# Substitutions in a nanobody against an AP2-like integrase domain

The target is the AP2-like integrase N-terminal domain-containing protein from Pseudoflavonifractor sp. An85.

Target sequence: MAVMDGEGSVTWITVEYDIGNREWEARCEGRAFRYPLDRCASESTAARKALRERYHSEGLRVKVDRLESHKHHGRDLWDFKARFHVR

Starting nanobody, numbered sequentially along the chain: QVQLQESGGGLVQAGGSLRLSCAASGTISSIIRMGWYRQAPGKEREFVATIFSNGGRAYADSVKGRFTISRDNAKNTVYLQMNSLKPEDTAVYYCAVLVDLNGYGNRADEYWGQGTQVTVSS

Backbone model:
């Protein structure tokens, strides 16, 4: 029977800017990834990279369809809700 | 804490089929996804298939068209139907579940089963 691959999935990424190390720390599905500011200009870029890297470590490619963010008041900390497909 | 109980492994001839089951029990908050990984001797563990809480599925390229993942939400059980088995599918198959600790998926624990042996003879 047909099982549809690549149906939309939802996950969350948290991104925090680490001022002391001048890098982003992004957490996705139980893993943390760090991106230096000079190679990653924004929190949303860090979120996309972390989602892709999280799945690439398992041999999977993802297409990010939509990324919605919420910045925590008074902090360099963002929650992202990602809609995406795994290929 | 989550406990995983795998079953359904065994010895099968090439071209044959097996169905693996994995039942999750314990204190289970939101599940992000459940899935299967495998490890052959001397090789790194590799992804096989996953099913997300919204029903989306993903497969490794090496198993697409042959393996089907499915889930019974009432039982917190995931299944892997393995058809057209090949000797290179021989491995210990592990069930894994990714559990959302805070409702947003950014703090998650991975829970793993003990593994079940699948051996495909030529």
């Amino acid at each position: 029977m047909a099982v549809m691959d690549g149906e939309g999935s939802v996950t969350w990424i948290t991104v925090e800017y680490d001022i002391g190390n001048r890098e982003w720390e992004a957490r996705c599905e139980g893993r943390a990834f760090r991106y230096p500011l000079d190679r990653c200009a924004s929190e949303s870029t860090a979120a996309r990279k972390a989602l892709r890297e999280r799945y690439h470590s398992e041999g999977l490619r993802v297409k990010v369809d939509r990324l919605e963010s919420h910045k925590h008041h008074g902090r360099d900390l963002w929650d992202f809700k990602a809609r995406f497909h795994v290929r | 804490q989550v406990q995983l109980q795998e079953s359904g492994g065994g010895l099968v001839q090439a071209g044959g089929s097996l169905r693996l089951s994995c039942a999750a029990s314990g204190t289970i908050s939101s599940i992000i996804r459940m899935g299967w990984y495998r490890q052959a001797p001397g090789k790194e563990r590799e992804f096989v298939a996953t099913i997300f809480s919204n029903g989306g599925r993903a497969y490794a390229d090496s198993v697409k068209g042959r393996f089907t993942i499915s889930r019974d939400n009432a039982k917190n059980t995931v299944y892997l139907q393995m058809n057209s088995l090949k000797p290179e599918d021989t491995a210990v198959y592990y069930c894994a579940v990714l559990v959302d600790l805070n409702g947003y998926g950014n703090r998650a624990d991975e829970y793993w089963g003990q593994g079940t042996q699948v051996t495909v003879s030529s």

All structures and changes in binding are computed, not measured.

## Trial 1: R33L and Y59D

Binder R33, in CDR1, forms salt bridges with target E29 and E58, hydrogen-bonds to target Y55 and lies near target R54. Binder Y59, in CDR2, grazes target D5 and L60. The predicted verdict on R33L with Y59D is strongly destabilizing for binding.

The variant has no reliable placement. Leucine cannot replace arginine's salt bridges, a likely cause, though Y59D may contribute.

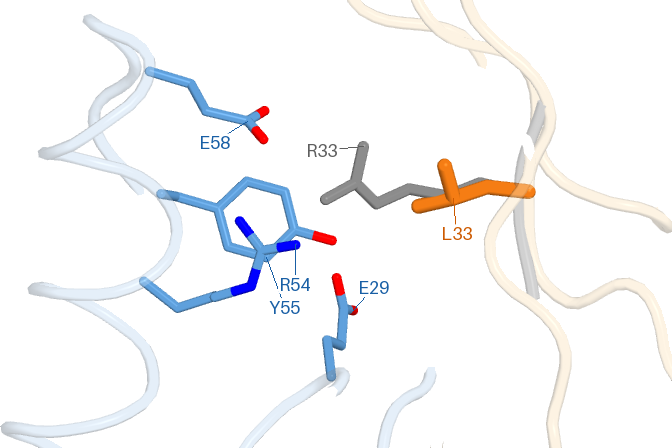
R33L on the earlier pose near target E29, R54, Y55 and E58, with the old side chain gray, the new orange and target residues blue. Dashes in these pictures mark polar contacts in a single prediction; the text counts only contacts that most of the models share.

## Trial 2: R57T and A58V

In CDR2, binder R57 makes a backbone hydrogen bond with target G6, and binder A58 rests against target V86. If you make R57T and A58V, predicted binding stays put.

Binder T57 has no lasting contact, while V58 still meets target V86, so a slightly larger side chain seems to fit. The starting design remains the current lead.

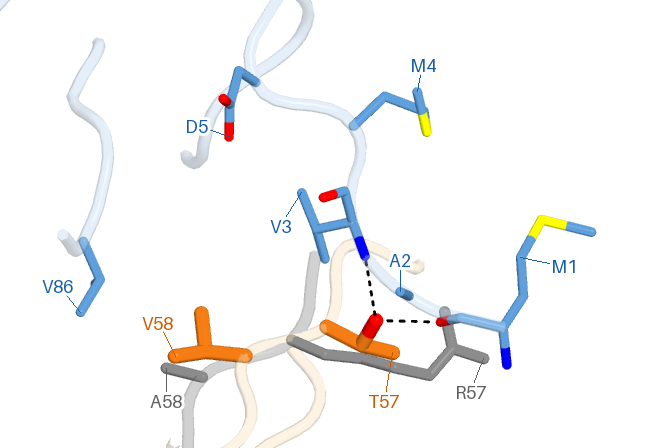
R57T and A58V with target M1 to D5 and V86.

## Trial 3: F52G and G56A

Binder F52, in CDR2, nestles against target S9, Y55, F84 and V86, while binder G56 brushes target E7. Upon F52G and G56A, the modelled complex forms less readily.

No dependable pose emerges. Glycine probably leaves this largely hydrophobic patch uncovered, although G56A is not tested separately.

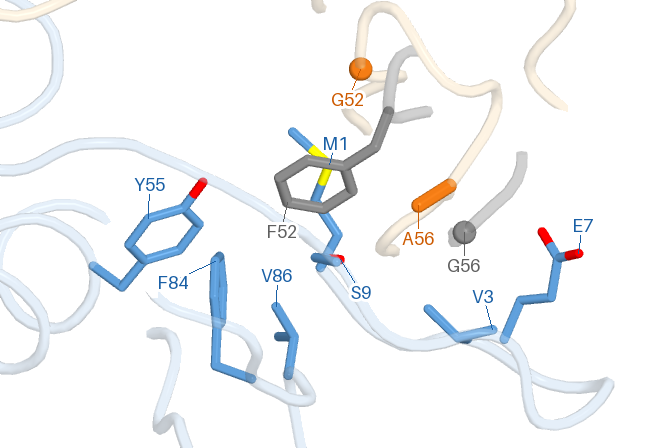
F52G and G56A with target residues including S9, Y55, F84 and V86.

## Trial 4: V99A

Binder V99, in CDR3, makes no consistent contact with the target. The computed verdict on V99A is stabilizing for binding, and the variant becomes the current lead.

Alanine makes no contact either, but the pose shifts, bringing binder A58 against target L60 and binder E110 against target R31. The effect appears indirect, perhaps because a smaller side chain lets CDR3 settle differently.

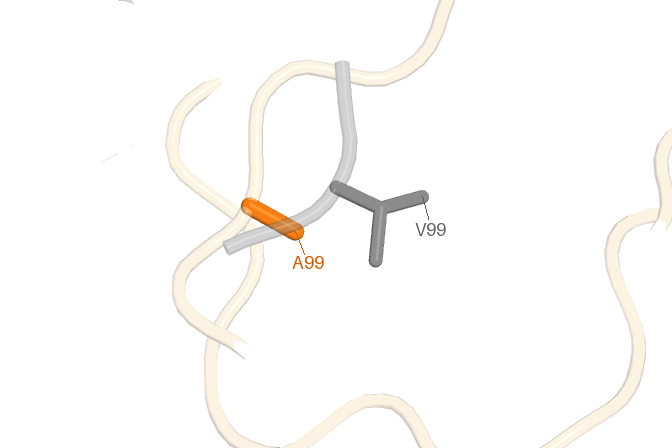
V99A, with no target residue close enough to draw.

## Trial 5: F52I and A108R

Binder F52 covers target S9, Y55, F84 and V86, and the backbone of binder A108, in CDR3, now hydrogen-bonds to target G30. If you make F52I and A108R, expected binding goes down.

Binder I52 retains only target V86. Binder R108 gains a salt bridge with target E29 and hydrogen bonds to target V10 and T11, but the pose moves, and binder I32, F47 and N54 lose contacts. As in trial 3, removing the aromatic ring may be costly, though neither trial isolates it.

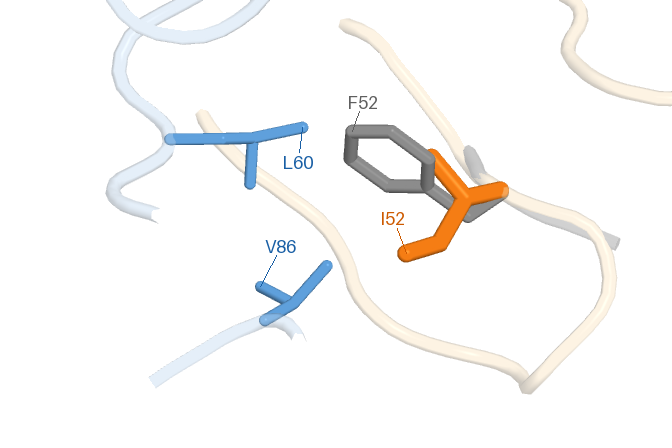
F52I near target L60 and V86, with the old binder overlaid on the new pose.

## Trial 6: R33E and A58W

Binder R33 bridges target E29 and E58, and binder A58 sits against target L60. Upon R33E and A58W, the complex is predicted to form far less readily.

The model cannot place this variant with confidence. Glutamate would face like charges, and tryptophan may crowd a site that earlier accepted valine. Either could be responsible, but both replacements of R33 accompany large losses.

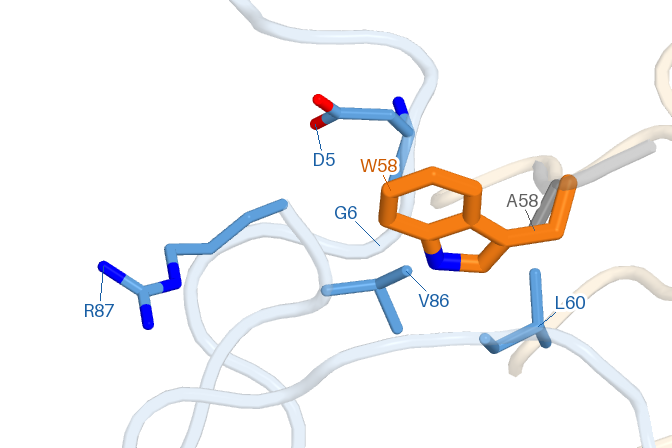
A58W on the earlier pose near target D5, G6, L60, V86 and R87.

## Trial 7: R57Y

In the current lead, binder R57 only skims target M4 and D5. For R57Y, the predicted verdict is neutral for binding.

The tyrosine leans on target V3, and binder R107 picks up target R27. Together with the threonine result, this suggests that the side chain facing the target's N-terminus matters little. The current lead still carries only V99A.

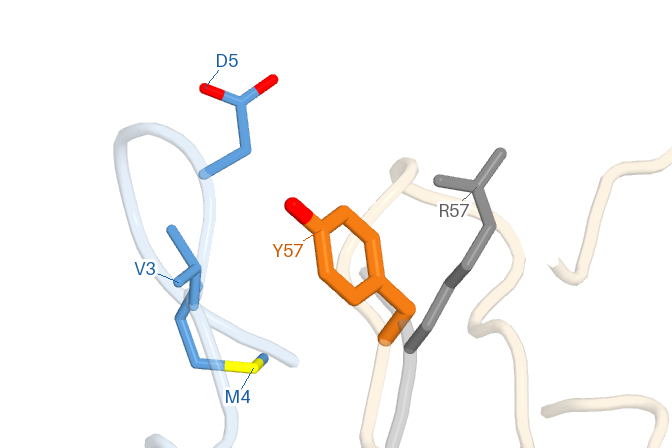
R57Y beside target V3, M4 and D5.

## Trial 8: N106Q

Binder N106, in CDR3, touches and hydrogen-bonds to target D79. If you make N106Q, computed binding is essentially unchanged.

The longer amide finds no stable partner, and binder I32 loses contact with target E29. The bond to target D79 therefore seems dispensable. The substitution is not kept.

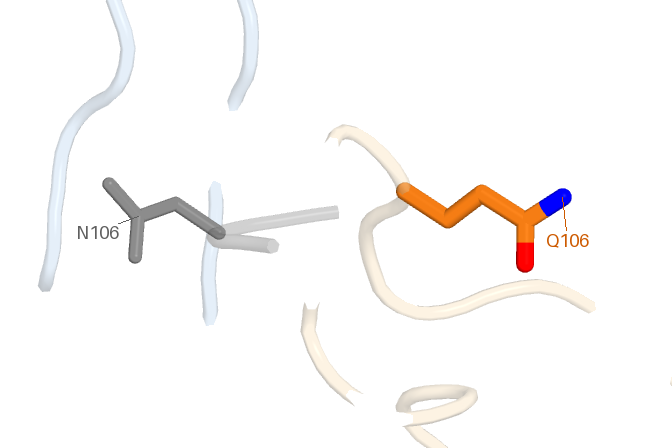
N106Q, with the old binder overlaid on the new pose and no target residue close enough to draw.

## Trial 9: L98S

Binder L98, in CDR3, presses against target E29. Upon L98S, the modelled complex forms more readily, and the current lead now carries L98S and V99A.

Serine keeps the contact and adds a hydrogen bond to target E29. Binder I32 also gains target T11, while binder E110 leaves target R31. A carboxylate is probably better served by a small hydroxyl donor than by a hydrocarbon that shields it from water without bonding to it.

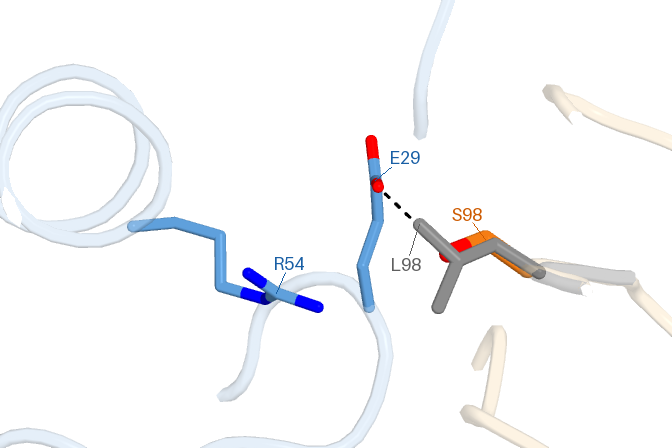
L98S with target E29 and R54.

## Trial 10: A108H

Binder A108 meets target G30 through a backbone hydrogen bond. The verdict on A108H is neutral for predicted binding.

Histidine preserves that bond, which needs no particular side chain, and adds contact with target W12. The ring apparently fits without offering a net benefit, and alanine stays.

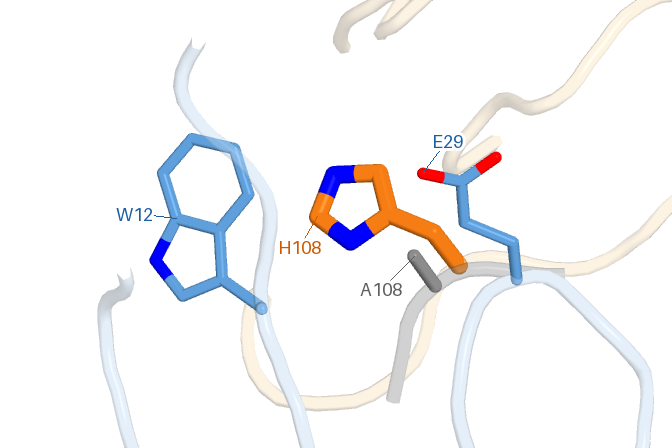
A108H with target W12 and E29.

## Trial 11: G55D

Binder G55, in CDR2, has no persistent partner on the target. If you make G55D, expected binding holds level.

The aspartate comes only into glancing contact with target D5, probably too loosely for the like charges to matter. The current lead is unchanged.

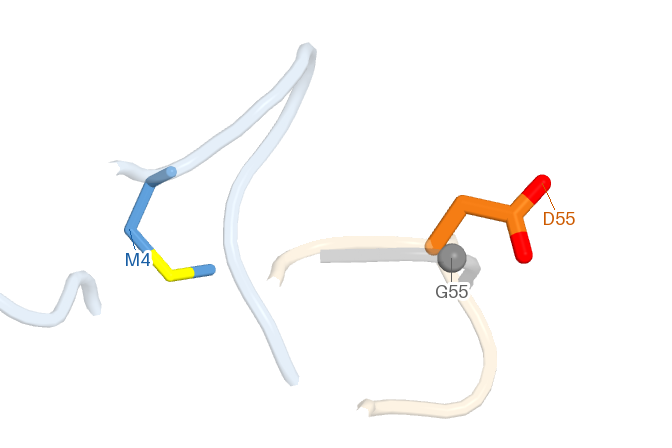
G55D near target M4.

## Trial 12: D109E

Binder D109, in CDR3, lightly touches target E29 and G30. Upon D109E, the computed complex forms about as readily.

Glutamate brushes the same residues and target R27. It keeps the negative charge and makes no firm interaction, which may explain the similar result. It is not carried forward.

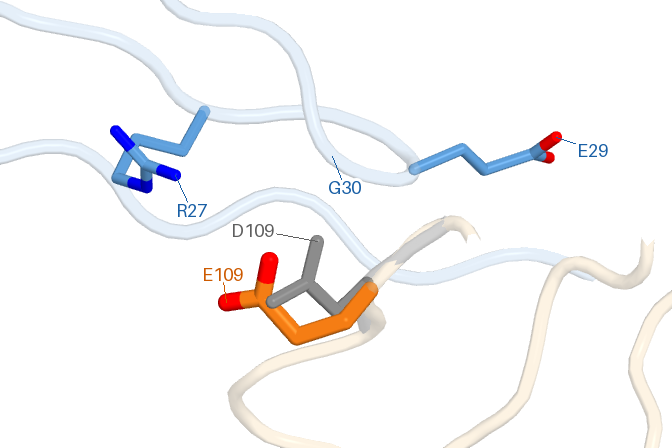
D109E with target R27, E29 and G30.

## Trial 13: I32Y and D109T

Binder I32, in CDR1, lies against target T11, W12 and E29, while binder D109 skirts target E29 and G30. The predicted verdict on I32Y with D109T is stabilizing for binding, and both join the current lead.

Binder Y32 contacts target V10 and W12 and hydrogen-bonds to the latter, while T109 has no regular partner. Binder R107 and A108 also close on target W12, binder E110 meets target E29, and binder N106 loses its packing against target D79. Better enclosure of the tryptophan could help, as could removing an acid near target E29, so neither substitution can be credited alone.

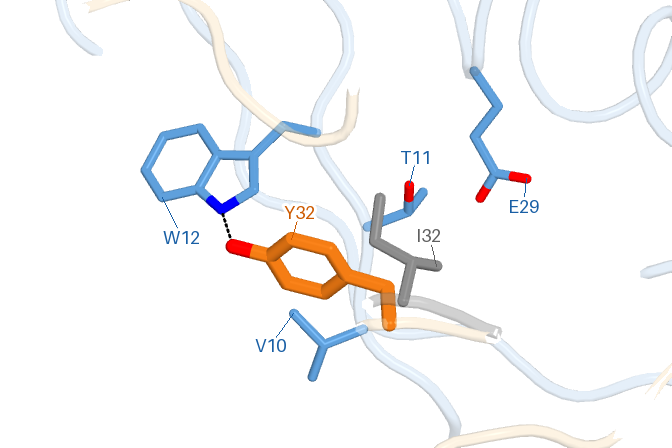
I32Y with target V10, T11, W12 and E29.

## Trial 14: S98L

Binder S98 touches and hydrogen-bonds to target E29. If you make S98L, restoring the original residue, predicted binding goes down sharply.

Leucine still touches target E29 but cannot make the hydrogen bond. Binder Y32 loses target V10, and binder R107 and A108 lose target W12. This agrees with trial 9 and suggests that serine also lets the neighboring contacts close up. Serine stays.

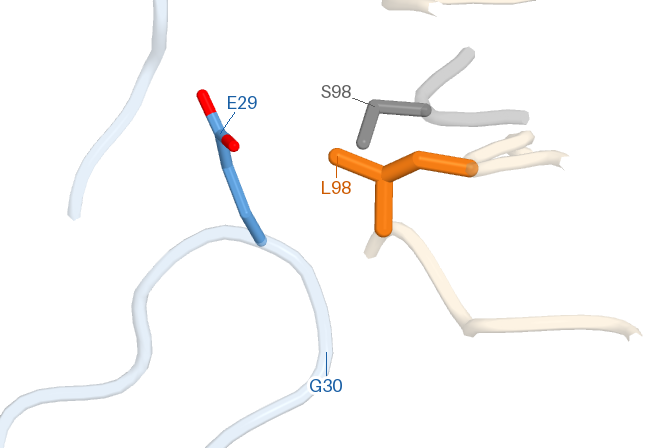
S98L with target E29 and G30.

## Trial 15: Y104R

Binder Y104, in CDR3, touched target W12 in the starting design but has no sustained contact in the current lead. Upon Y104R, the modelled complex forms just about as readily.

Arginine does not engage the target either, so the position probably now lies outside the interface. Tyrosine is retained.

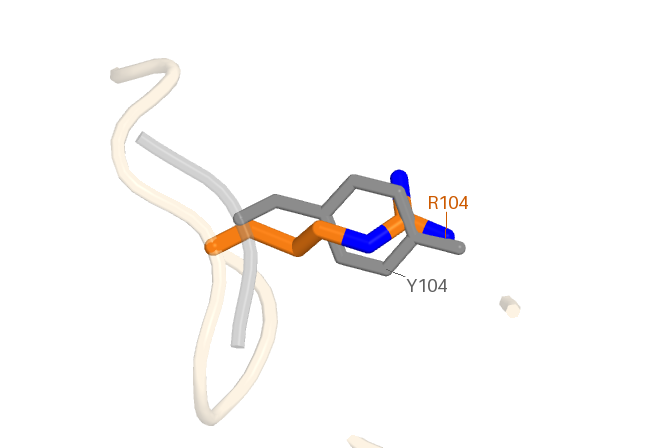
Y104R, with no target residue close enough to draw.

## Trial 16: R107F and E110K

In CDR3, binder R107 lies against target W12, and binder E110 touches target E29 and forms a salt bridge with target R54. The computed verdict on R107F with E110K is strongly destabilizing for binding.

No trustworthy pose is found. Lysine would turn the attraction to target R54 into repulsion, a plausible cause, though R107F may share the cost.

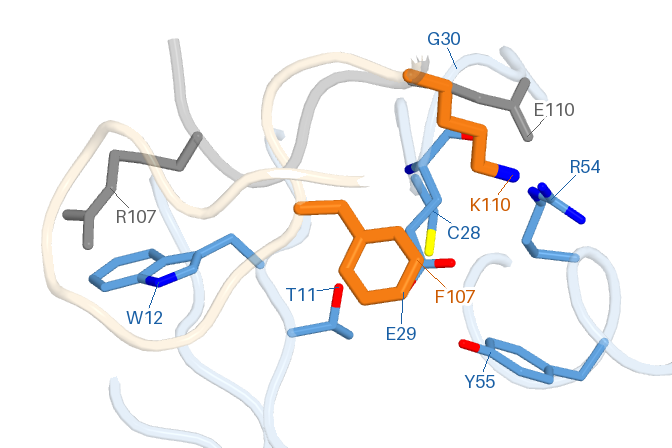
R107F and E110K on the earlier pose near target residues including W12, E29 and R54.

## The final design and what the target wants

The best design is the lead from trial 13, carrying I32Y, L98S, V99A and D109T. Its interface is modelled with confidence, and its predicted binding is far better than the starting design's.

Final sequence: QVQLQESGGGLVQAGGSLRLSCAASGTISSIYRMGWYRQAPGKEREFVATIFSNGGRAYADSVKGRFTISRDNAKNTVYLQMNSLKPEDTAVYYCAVSADLNGYGNRATEYWGQGTQVTVSS

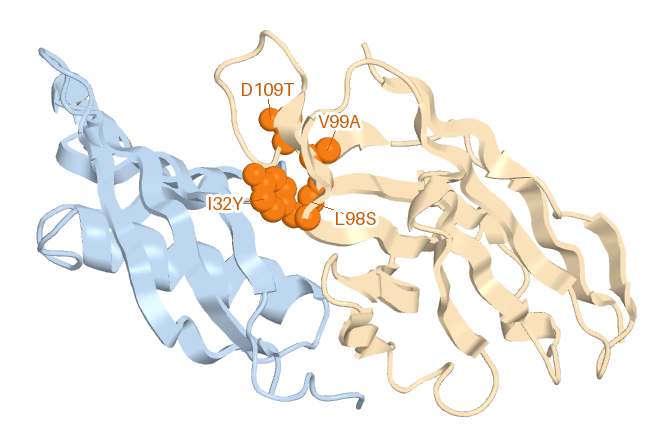
The final complex, with the target pale blue, the binder pale orange and the substituted side chains as orange spheres.

The predictions favor polar partners for the target's charged center. Binder R33 bridges target E29, in a loop, and E58, on a helix. Binder S98 hydrogen-bonds to target E29, framework Y37 does the same for target E58, and binder E110 pairs with target R54. The small hydroxyl at binder position 98 has the clearest support, having been tested alone in both directions.

Around that center, the predictions favor aromatic cover. Binder F52 spans target S9, Y55, F84 and V86, while binder Y32, R107 and A108 gather around target W12. Framework F47 and binder A58 meet target L60. Alanine is preferred to valine at binder position 99, apparently indirectly, and Y32 and T109 are supported only as a pair. The single substitutions tried at binder positions 55, 57, 104 and 106 make little predicted difference.

The predictions argue most directly against leucine at binder position 98. On the evidence of paired substitutions only, they also disfavor removing the positive charge at binder position 33, reversing the charge at 110, losing the ring at 52 and placing tryptophan at 58.